# Side-chain preferences of a minibinder against a Terasakiella thioester dehydrase

The target is a thioester dehydrase family protein from Terasakiella, or possibly one domain of it. Its site combines an exposed strand edge around A68 to L73, a helical surface bearing V47, L50 and D51, an aromatic patch of W2, F32, H37 and F38, and a loop from F75 to L78.

Target sequence: MWKESKQEPDILAERHQGTLIELDLCPQSDLFQFQGHFPEQPILPGVGQLDWAVRFATDRFSLTQTIAEISQLKFRDLMLPEVQITLKLDLQKEKNRVVFSYTSGEKTFSSGIIKLSDQ

Starting binder, 67 residues: QPWTELELLQPMPGVKKIKYKHLLKYRRYFYEFPYRGFPDGESIEEARAWYRKKLEELRAEMEADAQ

Computed backbone of the complex, before any changes:
Amino acid sequence: MWKESKQEPDILAERHQGTLIELDLCPQSDLFQFQGHFPEQPILPGVGQLDWAVRFATDRFSLTQTIAEISQLKFRDLMLPEVQITLKLDLQKEKNRVVFSYTSGEKTFSSGIIKLSDQ
Amino acid sequence: QPWTELELLQPMPGVKKIKYKHLLKYRRYFYEFPYRGFPDGESIEEARAWYRKKLEELRAEMEADAQ
């Protein structure tokens, strides 16, 4: 089954400060997400980036709400195999959302807002 | 320009918002695509056509739902 392929990046380091969580990730070249038919260069597609952001946010913040939508999406640069990146997750409970971005130093690869359902 | 091409690599170019129900469909199609064609005899071209068709249908669904 296609779900048996590796689908999660290596986690190299993790930092927690208040509502902010940072995960240093390495997207390994043998991940399922790189085995698709996209251009002759492997890249982490936007759907994969969003899937990881939702999975990590749900797990690390122990979210019990469902996800309503992801908004303010920006894809600014390509995420490539074997290139270390940092996923930043900021839980804003008062606004019922998690803000995320994928970065390397001052470069931002992508960002968005995970809006949680009211419940 | 690289930024415009990066938008073409996301599921719906130019889309700034996606409802989670639509993201789950895109996720399903993305994860199904690598396994189409190889054990069952579909060509890679047929598999790519299937995937593009699914994304086009999803884009239409999203547009209809938005307005």
């Amino acid at each position: 089954m296609w779900k048996e392929s590796k689908q999660e990046p290596d986690i190299l380091a993790e930092r927690h400060q208040g509502t902010l969580i940072e995960l240093d990730l390495c997207p390994q070249s043998d991940l399922f997400q790189f085995q698709g038919h996209f251009p002759e260069q492997p890249i982490l597609p936007g759907v994969g980036q969003l899937d990881w952001a939702v999975r990590f946010a749900t797990d690390r913040f122990s979210l019990t709400q469902t996800i309503a939508e992801i908004s303010q999406l920006k894809f600014r640069d390509l995420m490539l195999p074997e290139v270390q990146i940092t996923l930043k997750l900021d839980l804003q409970k008062e606004k019922n959302r998690v803000v995320f971005s994928y970065t390397s130093g001052e470069k931002t690869f992508s960002s968005g807002i995970i809006k949680l359902s009211d419940q | 320009q690289p930024w415009t091409e990066l938008e073409l690599l996301q599921p719906m170019p130019g889309v700034k918002k996606i409802k989670y129900k639509h993201l789950l469909k895109y996720r399903r199609y993305f994860y199904e695509f690598p396994y189409r064609g190889f054990p069952d005899g579909e060509s890679i071209e047929e598999a790519r056509a299937w995937y593009r068709k699914k994304l086009e249908e999803l884009r239409a669904e999203m547009e209809a739902d938005a307005q």

All structures here are predicted, and every binding outcome is computed from them rather than measured. Each trial mutates the best design so far, called the parent. Mutated positions always belong to the binder, and the residues they contact to the target.

## The helices and the aromatic patch

Trial 1 mutates R to Q at position 48, a helix 3 residue with no steady target contact. Predicted binding is essentially unchanged, and the parent stays. Q48 makes no steady contact either, so the charge here seems to matter little.

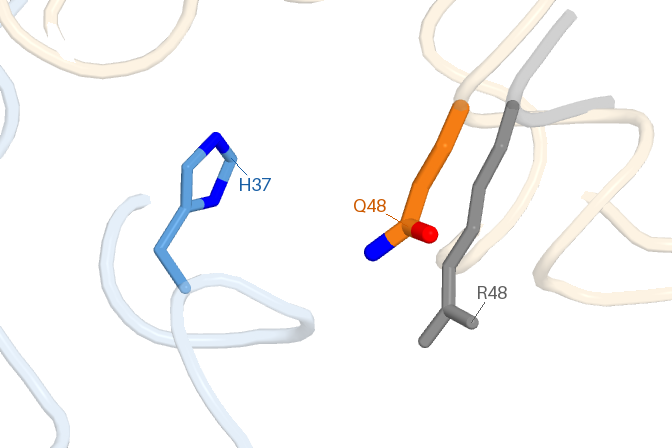
R to Q at position 48 near target H37, with the old side chain gray, the new one orange and target residues blue. Here and below, any dashes link polar atoms that lie close in one sampled model; the text goes by what most predictions agree on, which may be fewer bonds.

Trial 2 combines E to A at position 5, which has no steady contact, with P to V at position 34, which lies against F32 from helix 2. Predicted binding is stronger, and this design becomes the parent. V34 reaches W2 and Q35 as well as F32, while A5 makes no steady contact. Valine may suit the aromatic patch and restores a backbone NH to the helix, but neither mutation is tested alone.

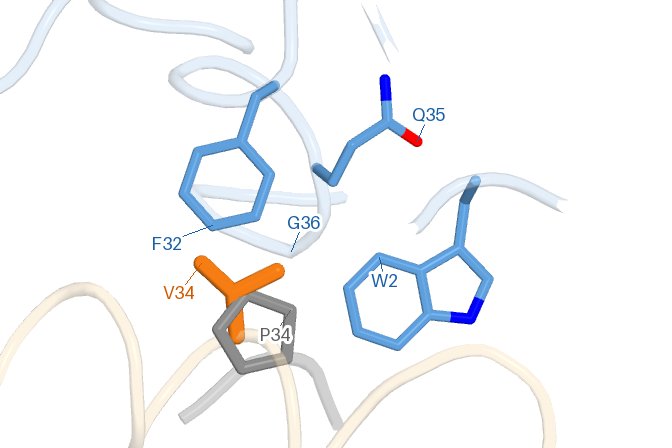
P to V at position 34, with target W2, F32, Q35 and G36.

Trial 3 changes L to Q at position 23 and Y to R at position 35, both in helix 2. The leucine rests on L50, the tyrosine on W2 and F32. The pair is expected to reduce affinity and is dropped. Q23 keeps L50 and hydrogen-bonds to the V47 backbone, but R35 loses F32. Polar groups are probably a poor match for these hydrophobic surfaces.

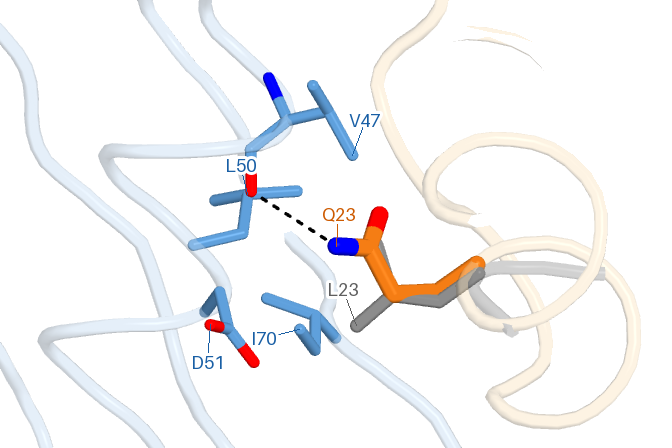
L to Q at position 23, with target V47, L50, D51 and I70.

Trial 4 introduces I to A at position 18, whose backbone pairs with I70, and P to S at position 39, a loop residue against W2. Predicted binding is much weaker, and the parent stands. With no reliable pose there are no contacts to interpret, although alanine's lower preference for strands could undermine the pairing.

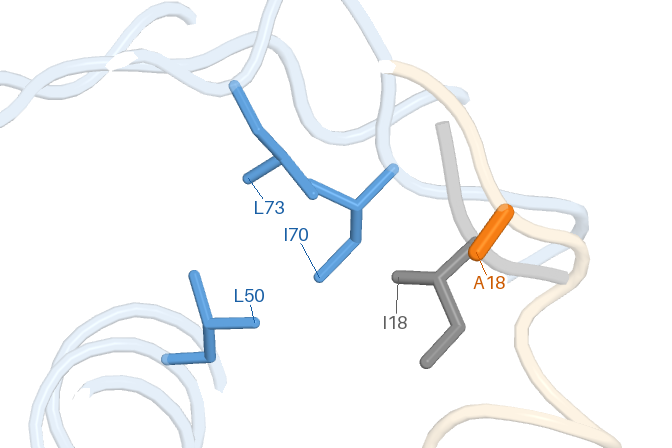
I to A at position 18, with target L50, I70 and L73.

Trial 5 mutates I to P at position 44 in helix 3, where isoleucine only grazes G36 and P39. This mutation is expected to enhance affinity and is carried forward. P44 has no steady contact, although binder W3 now meets target F38. The contacts do not clearly explain the gain; proline may stiffen the start of the helix.

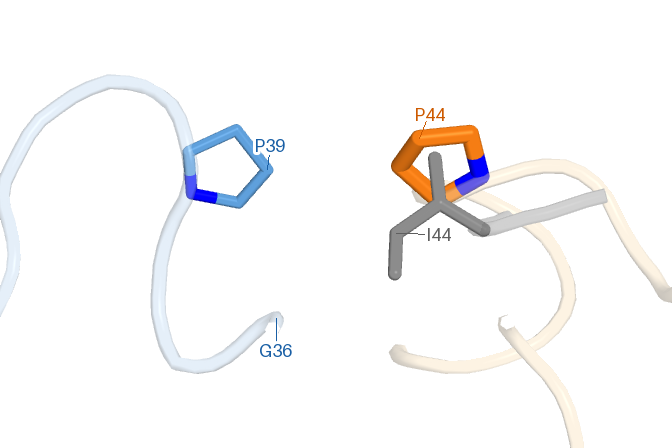
I to P at position 44, with target G36 and P39.

Trial 6 makes L to F at position 8, Q to K at position 10, Y to N at position 31 and F to W at position 33. In the parent, L8 touches F38 and I43, Q10 brushes F75, Y31 lies on F32 and hydrogen-bonds to Q7, and F33 covers G36 and H37. Predicted binding is far weaker, so the set is discarded. The binder shifts, K10 and N31 have no steady partner, F8 keeps only F38, and W33 moves to F32 and Q35. Asparagine is probably too short to replace the tyrosine.

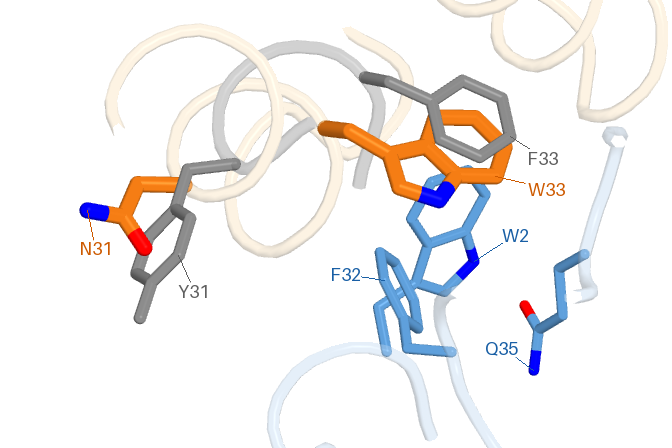
F to W at position 33 and Y to N at position 31, with target W2, F32 and Q35 and the old binder overlaid on the new pose.

## The strand edge and helix 2

Trial 7 pairs K to M at position 16 with I to W at position 18. The K16 backbone bonds to Q72 and L73, while I18 pairs with I70 and sets its side chain against L73. A large reduction in affinity is expected, and the parent remains. The backbone bonds survive and M16 touches L73 and K74, but W18 loses L73 and binder L23 leaves L50. Tryptophan may be too bulky for this junction of strand and helix.

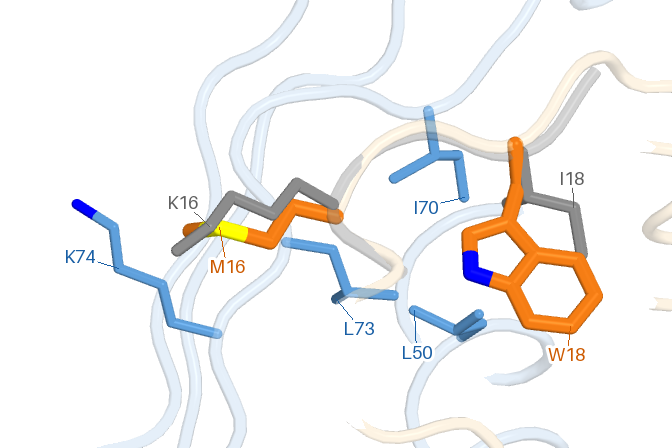
K to M at position 16 and I to W at position 18, with target L50, I70, L73 and K74.

Trial 8 makes L to H at position 9, K to V at position 16, I to A at position 18 and Y to F at position 20. L9 lies along R76 to L78, K16 and I18 hold the strand edge, and Y20 rests on I67 and pairs with the A68 backbone. Predicted binding is again much weaker, and nothing is kept. In a displaced pose, H9 has no steady contact, A18 loses L73 and F20 loses the A68 bond. The bonds at 16 and 18 persist, suggesting that pairing needs side-chain support.

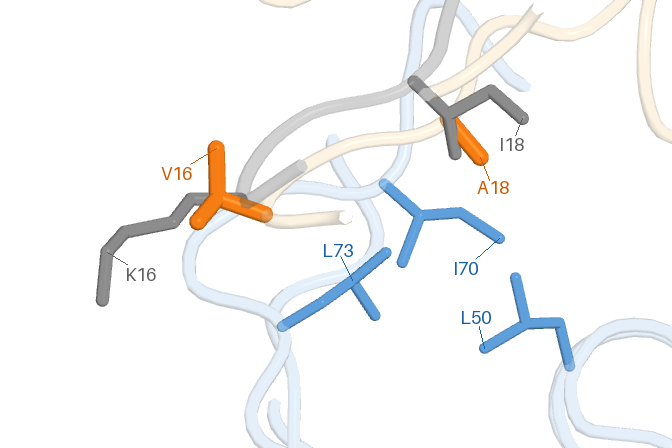
K to V at position 16 and I to A at position 18, with target L50, I70 and L73.

Trial 9 changes Y to E at position 20, beside I67 and A68, and F to W at position 30, which touches F32, Q33, H37, P45 and V47. The pair is expected to reduce affinity sharply and is rejected. E20 retains both partners and W30 loses only H37, so the contacts explain little. Placing a carboxylate against hydrophobic I67 is one possible cost.

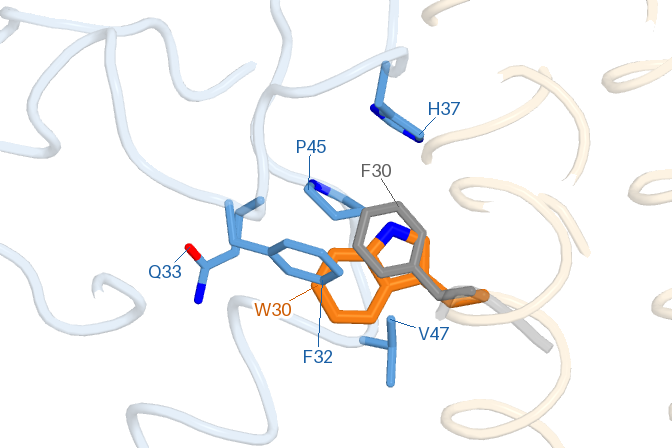
F to W at position 30, with target F32, Q33, H37, P45 and V47.

Trial 10 makes Y to Q at position 26, R to H at position 27, F to M at position 30 and F to V at position 38. Y26 touches G46 and V47, R27 forms a salt bridge with D51, F30 sits between the aromatic patch and V47, and binder F38 lies on W2. Predicted binding is far weaker, leaving the parent in place. H27 touches V47 and D51 without a salt bridge, Q26 keeps only V47, M30 only P45 and V47, and V38 nothing steady. The lost charge pair and reduced packing may both contribute.

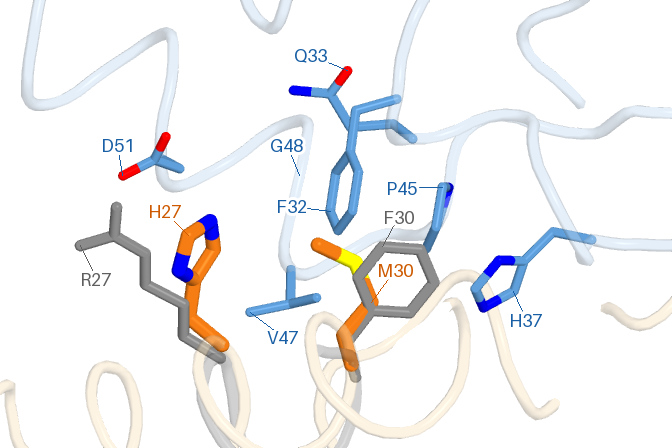
F to M at position 30 and R to H at position 27, with target F32, Q33, H37, P45, V47, G48 and D51.

## The binder loops and their helical neighbours

Trial 11 makes L to F at position 9, Y to L at position 26, V to P at position 34 and P to V at position 39. The old residues touch, respectively, the L78 loop, G46 and V47, W2 and F32, and W2. Predicted binding is weaker, and the set is dropped. F9 adds F75 and a backbone bond to G46, and L26 keeps V47. However, P34 moves to H37, V39 scarcely reaches W2, and binder F30 and Y35 leave F32. Losses on the aromatic patch plausibly outweigh the gains.

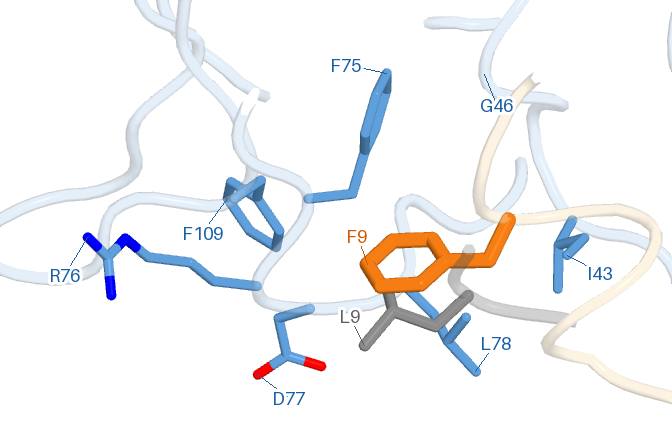
L to F at position 9, with target I43, G46, F75, R76, D77, L78 and F109.

Trial 12 tests F to V at position 38 alone, where the binder's ring lies on W2. Expected affinity is about the same, and the parent stays. V38 still reaches W2, so a ring seems unnecessary, and this mutation alone is unlikely to explain trial 10.

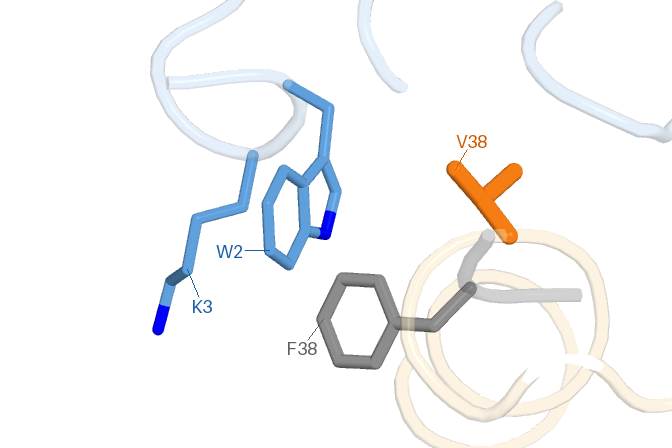
F to V at position 38, with target W2 and K3.

Trial 13 combines Y to L at position 26, over G46 and V47, with F to Y at position 30, between F32 and V47. Predicted binding holds level, so the parent is retained. The pose moves, L26 keeps V47, and Y30 gives up F32 and H37 but hydrogen-bonds to the Q33 backbone. Both appear tolerable, perhaps because each still covers V47.

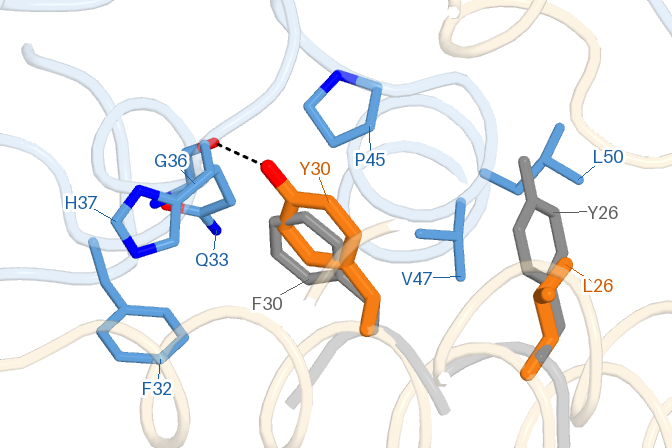
F to Y at position 30 and Y to L at position 26, with target F32, Q33, G36, H37, P45, V47 and L50.

Trial 14 makes L to F at position 9, Y to W at position 20, F to P at position 33 and Y to R at position 35. L9 lines the L78 loop, Y20 meets I67 and A68, F33 covers G36 and H37, and Y35 touches W2, K3 and F32. A much lower affinity is expected, and none is kept. F9 again bonds to G46 and W20 adds V54, but P33 touches only W2 and R35 has no steady contact. Proline may distort helix 2, while arginine again seems ill suited to the aromatic patch.

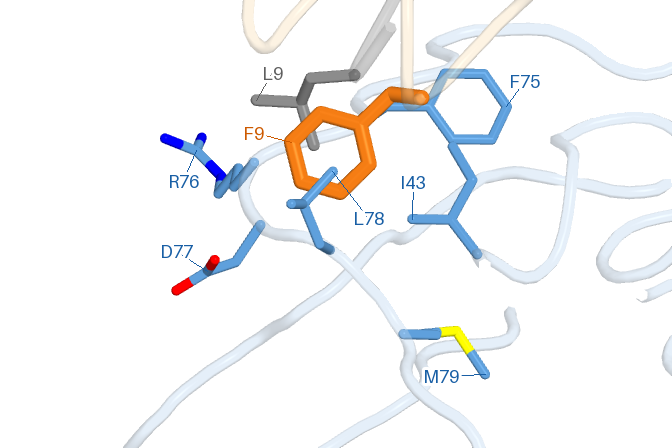
L to F at position 9, with target I43, F75, R76, D77, L78 and M79.

Trial 15 makes L to I at position 9, F to L at position 33, V to E at position 34 and F to M at position 38. L9 lies by L78, F33 by G36 and H37, and the other two on W2, with V34 also on F32. The set is expected to reduce affinity and is not adopted. The binder repositions, with I9 on F75 and L78, M38 on W2 and L33 lacking a steady partner. E34 bonds to the G36 backbone but leaves W2, suggesting that a hydrogen bond does not repay the lost hydrophobic cover.

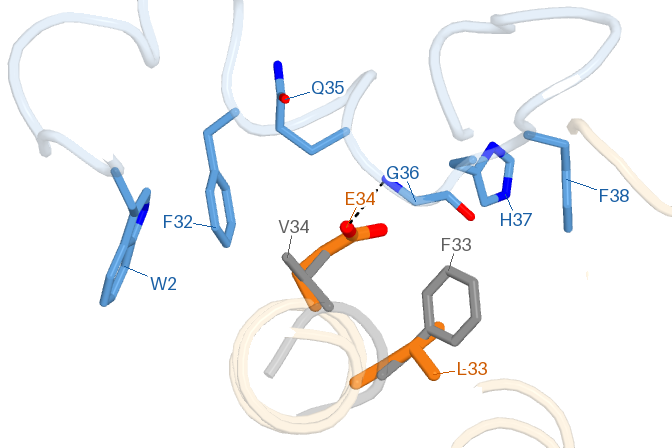
V to E at position 34 and F to L at position 33, with target W2, F32, Q35, G36, H37 and F38.

## The L78 loop and the V47 surface

Trial 16 mutates L to N at position 9, which lies along R76, D77 and L78. Predicted binding scarcely changes, and the parent stays. N9 touches F75 and L78 and hydrogen-bonds to the D77 backbone, which may offset the loss of leucine's hydrophobic surface.

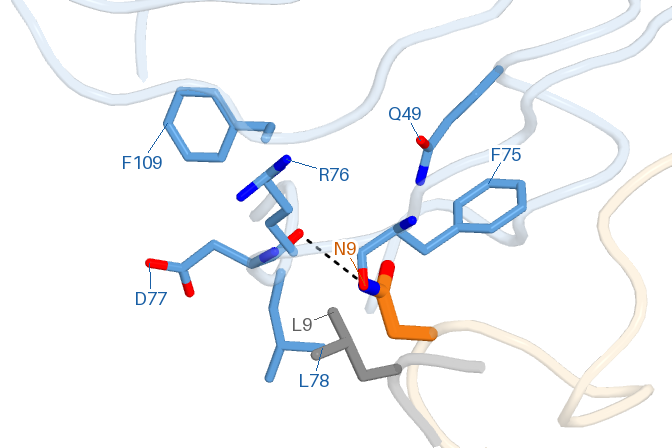
L to N at position 9, with target Q49, F75, R76, D77, L78 and F109.

Trial 17 makes L to Y at position 8, F to L at position 30, F to R at position 33 and R to H at position 48. L8 touches F38 and I43, both phenylalanines meet H37 and its surroundings, and R48 now touches F38 and forms a salt bridge with E40. Predicted binding is weaker, and the set is abandoned. In the altered pose Y8 only skims F38, and the other three have no steady contact. Removing both rings probably loosens helix 2 from the target.

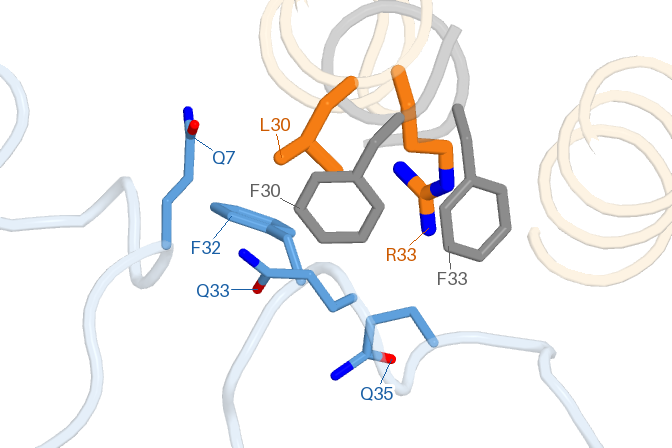
F to L at position 30 and F to R at position 33, with target Q7, F32, Q33 and Q35 and the old binder overlaid on the new pose.

Trial 18 pairs L to H at position 9, on the L78 loop, with Y to K at position 26, on G46 and V47. Reduced affinity is expected, so the parent stands. H9 touches I43 and L78 and gains a backbone bond to G46, whereas K26 hardly reaches V47. A charged side chain is probably poor cover for that valine.

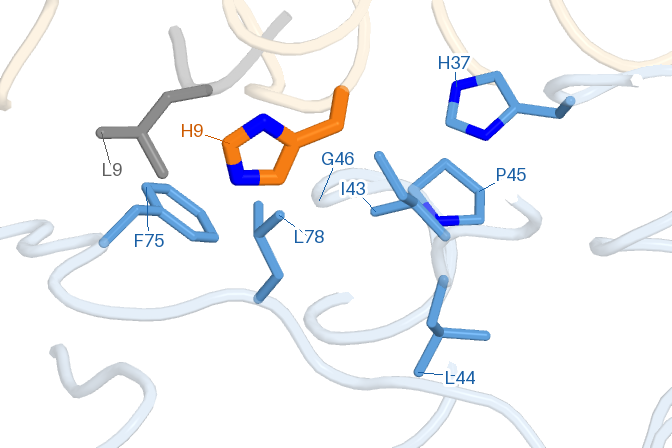
L to H at position 9, with target H37, I43, L44, P45, G46, F75 and L78 and the old binder overlaid on the new pose.

Trial 19 makes L to N at position 9, Y to V at position 26, Y to I at position 35 and R to L at position 48. L9 lines the L78 loop, Y26 covers G46 and V47, Y35 meets W2, K3 and F32, and R48 engages F38 and E40. Predicted binding is stronger, and all four are carried forward. N9 hydrogen-bonds to Q49 and the D77 backbone, V26 keeps V47, I35 keeps W2 and F32, and L48 has no steady contact. Binder A5, L8 and P11 gain I43, G46 and L50, respectively. The smaller side chains may let this segment settle closer; since N9 alone is neutral, the gain seems to need at least one of the others.

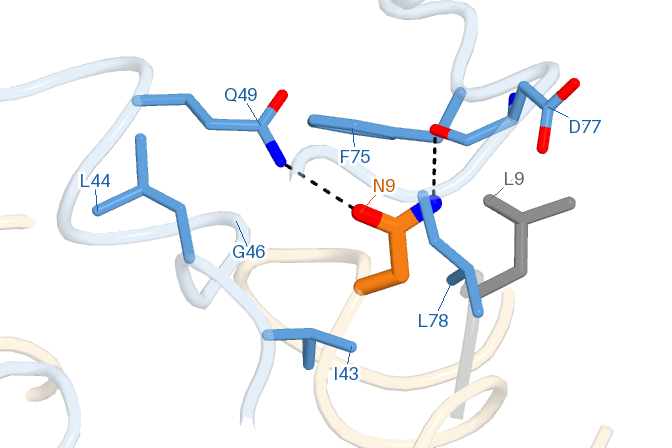
L to N at position 9, with target I43, L44, G46, Q49, F75, D77 and L78.

## What the target wants from a binder

The design from trial 19 is the best overall, with a confidently modelled interface and much stronger predicted binding than the start. It carries A5, N9, V26, V34, I35, P44 and L48.

Final binder: QPWTALELNQPMPGVKKIKYKHLLKVRRYFYEFVIRGFPDGESPEEALAWYRKKLEELRAEMEADAQ

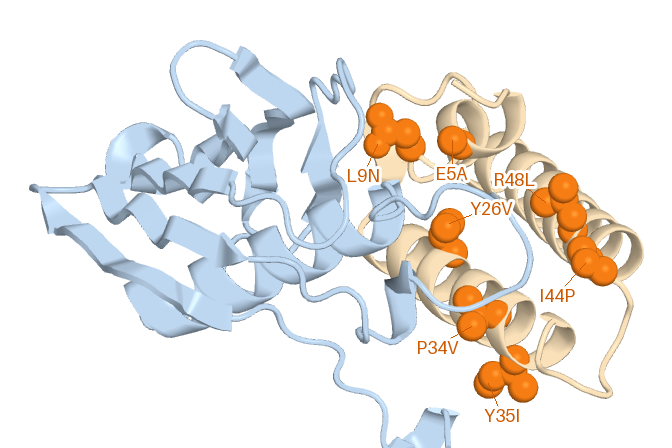
The final complex, with the target pale blue, the binder pale orange and side chains that differ from the start as orange spheres.

The predictions favor backbone pairing from binder positions 16, 18 and 20 to the target's strand edge, supported by isoleucine at 18 and tyrosine at 20. Along helix 2, they favor hydrophobic residues at 23 and 26 over target L50 and V47, arginine at 27 opposite target D51, and phenylalanine or tyrosine at 30. On the target's aromatic patch, they favor rings at binder positions 31 and 33 and nonpolar side chains at 34 and 35. Binder position 9 accepts leucine or a hydrogen-bonding asparagine, position 38 tolerates valine, and position 44 prefers proline to isoleucine.

The predictions disfavor much smaller or larger residues at binder position 18, charges at 20, 26, 34 and 35, and proline at 33. Because these mutations come in groups, their individual costs remain uncertain. Across the trials, an added hydrogen bond seldom improves predicted binding when hydrophobic packing is lost elsewhere.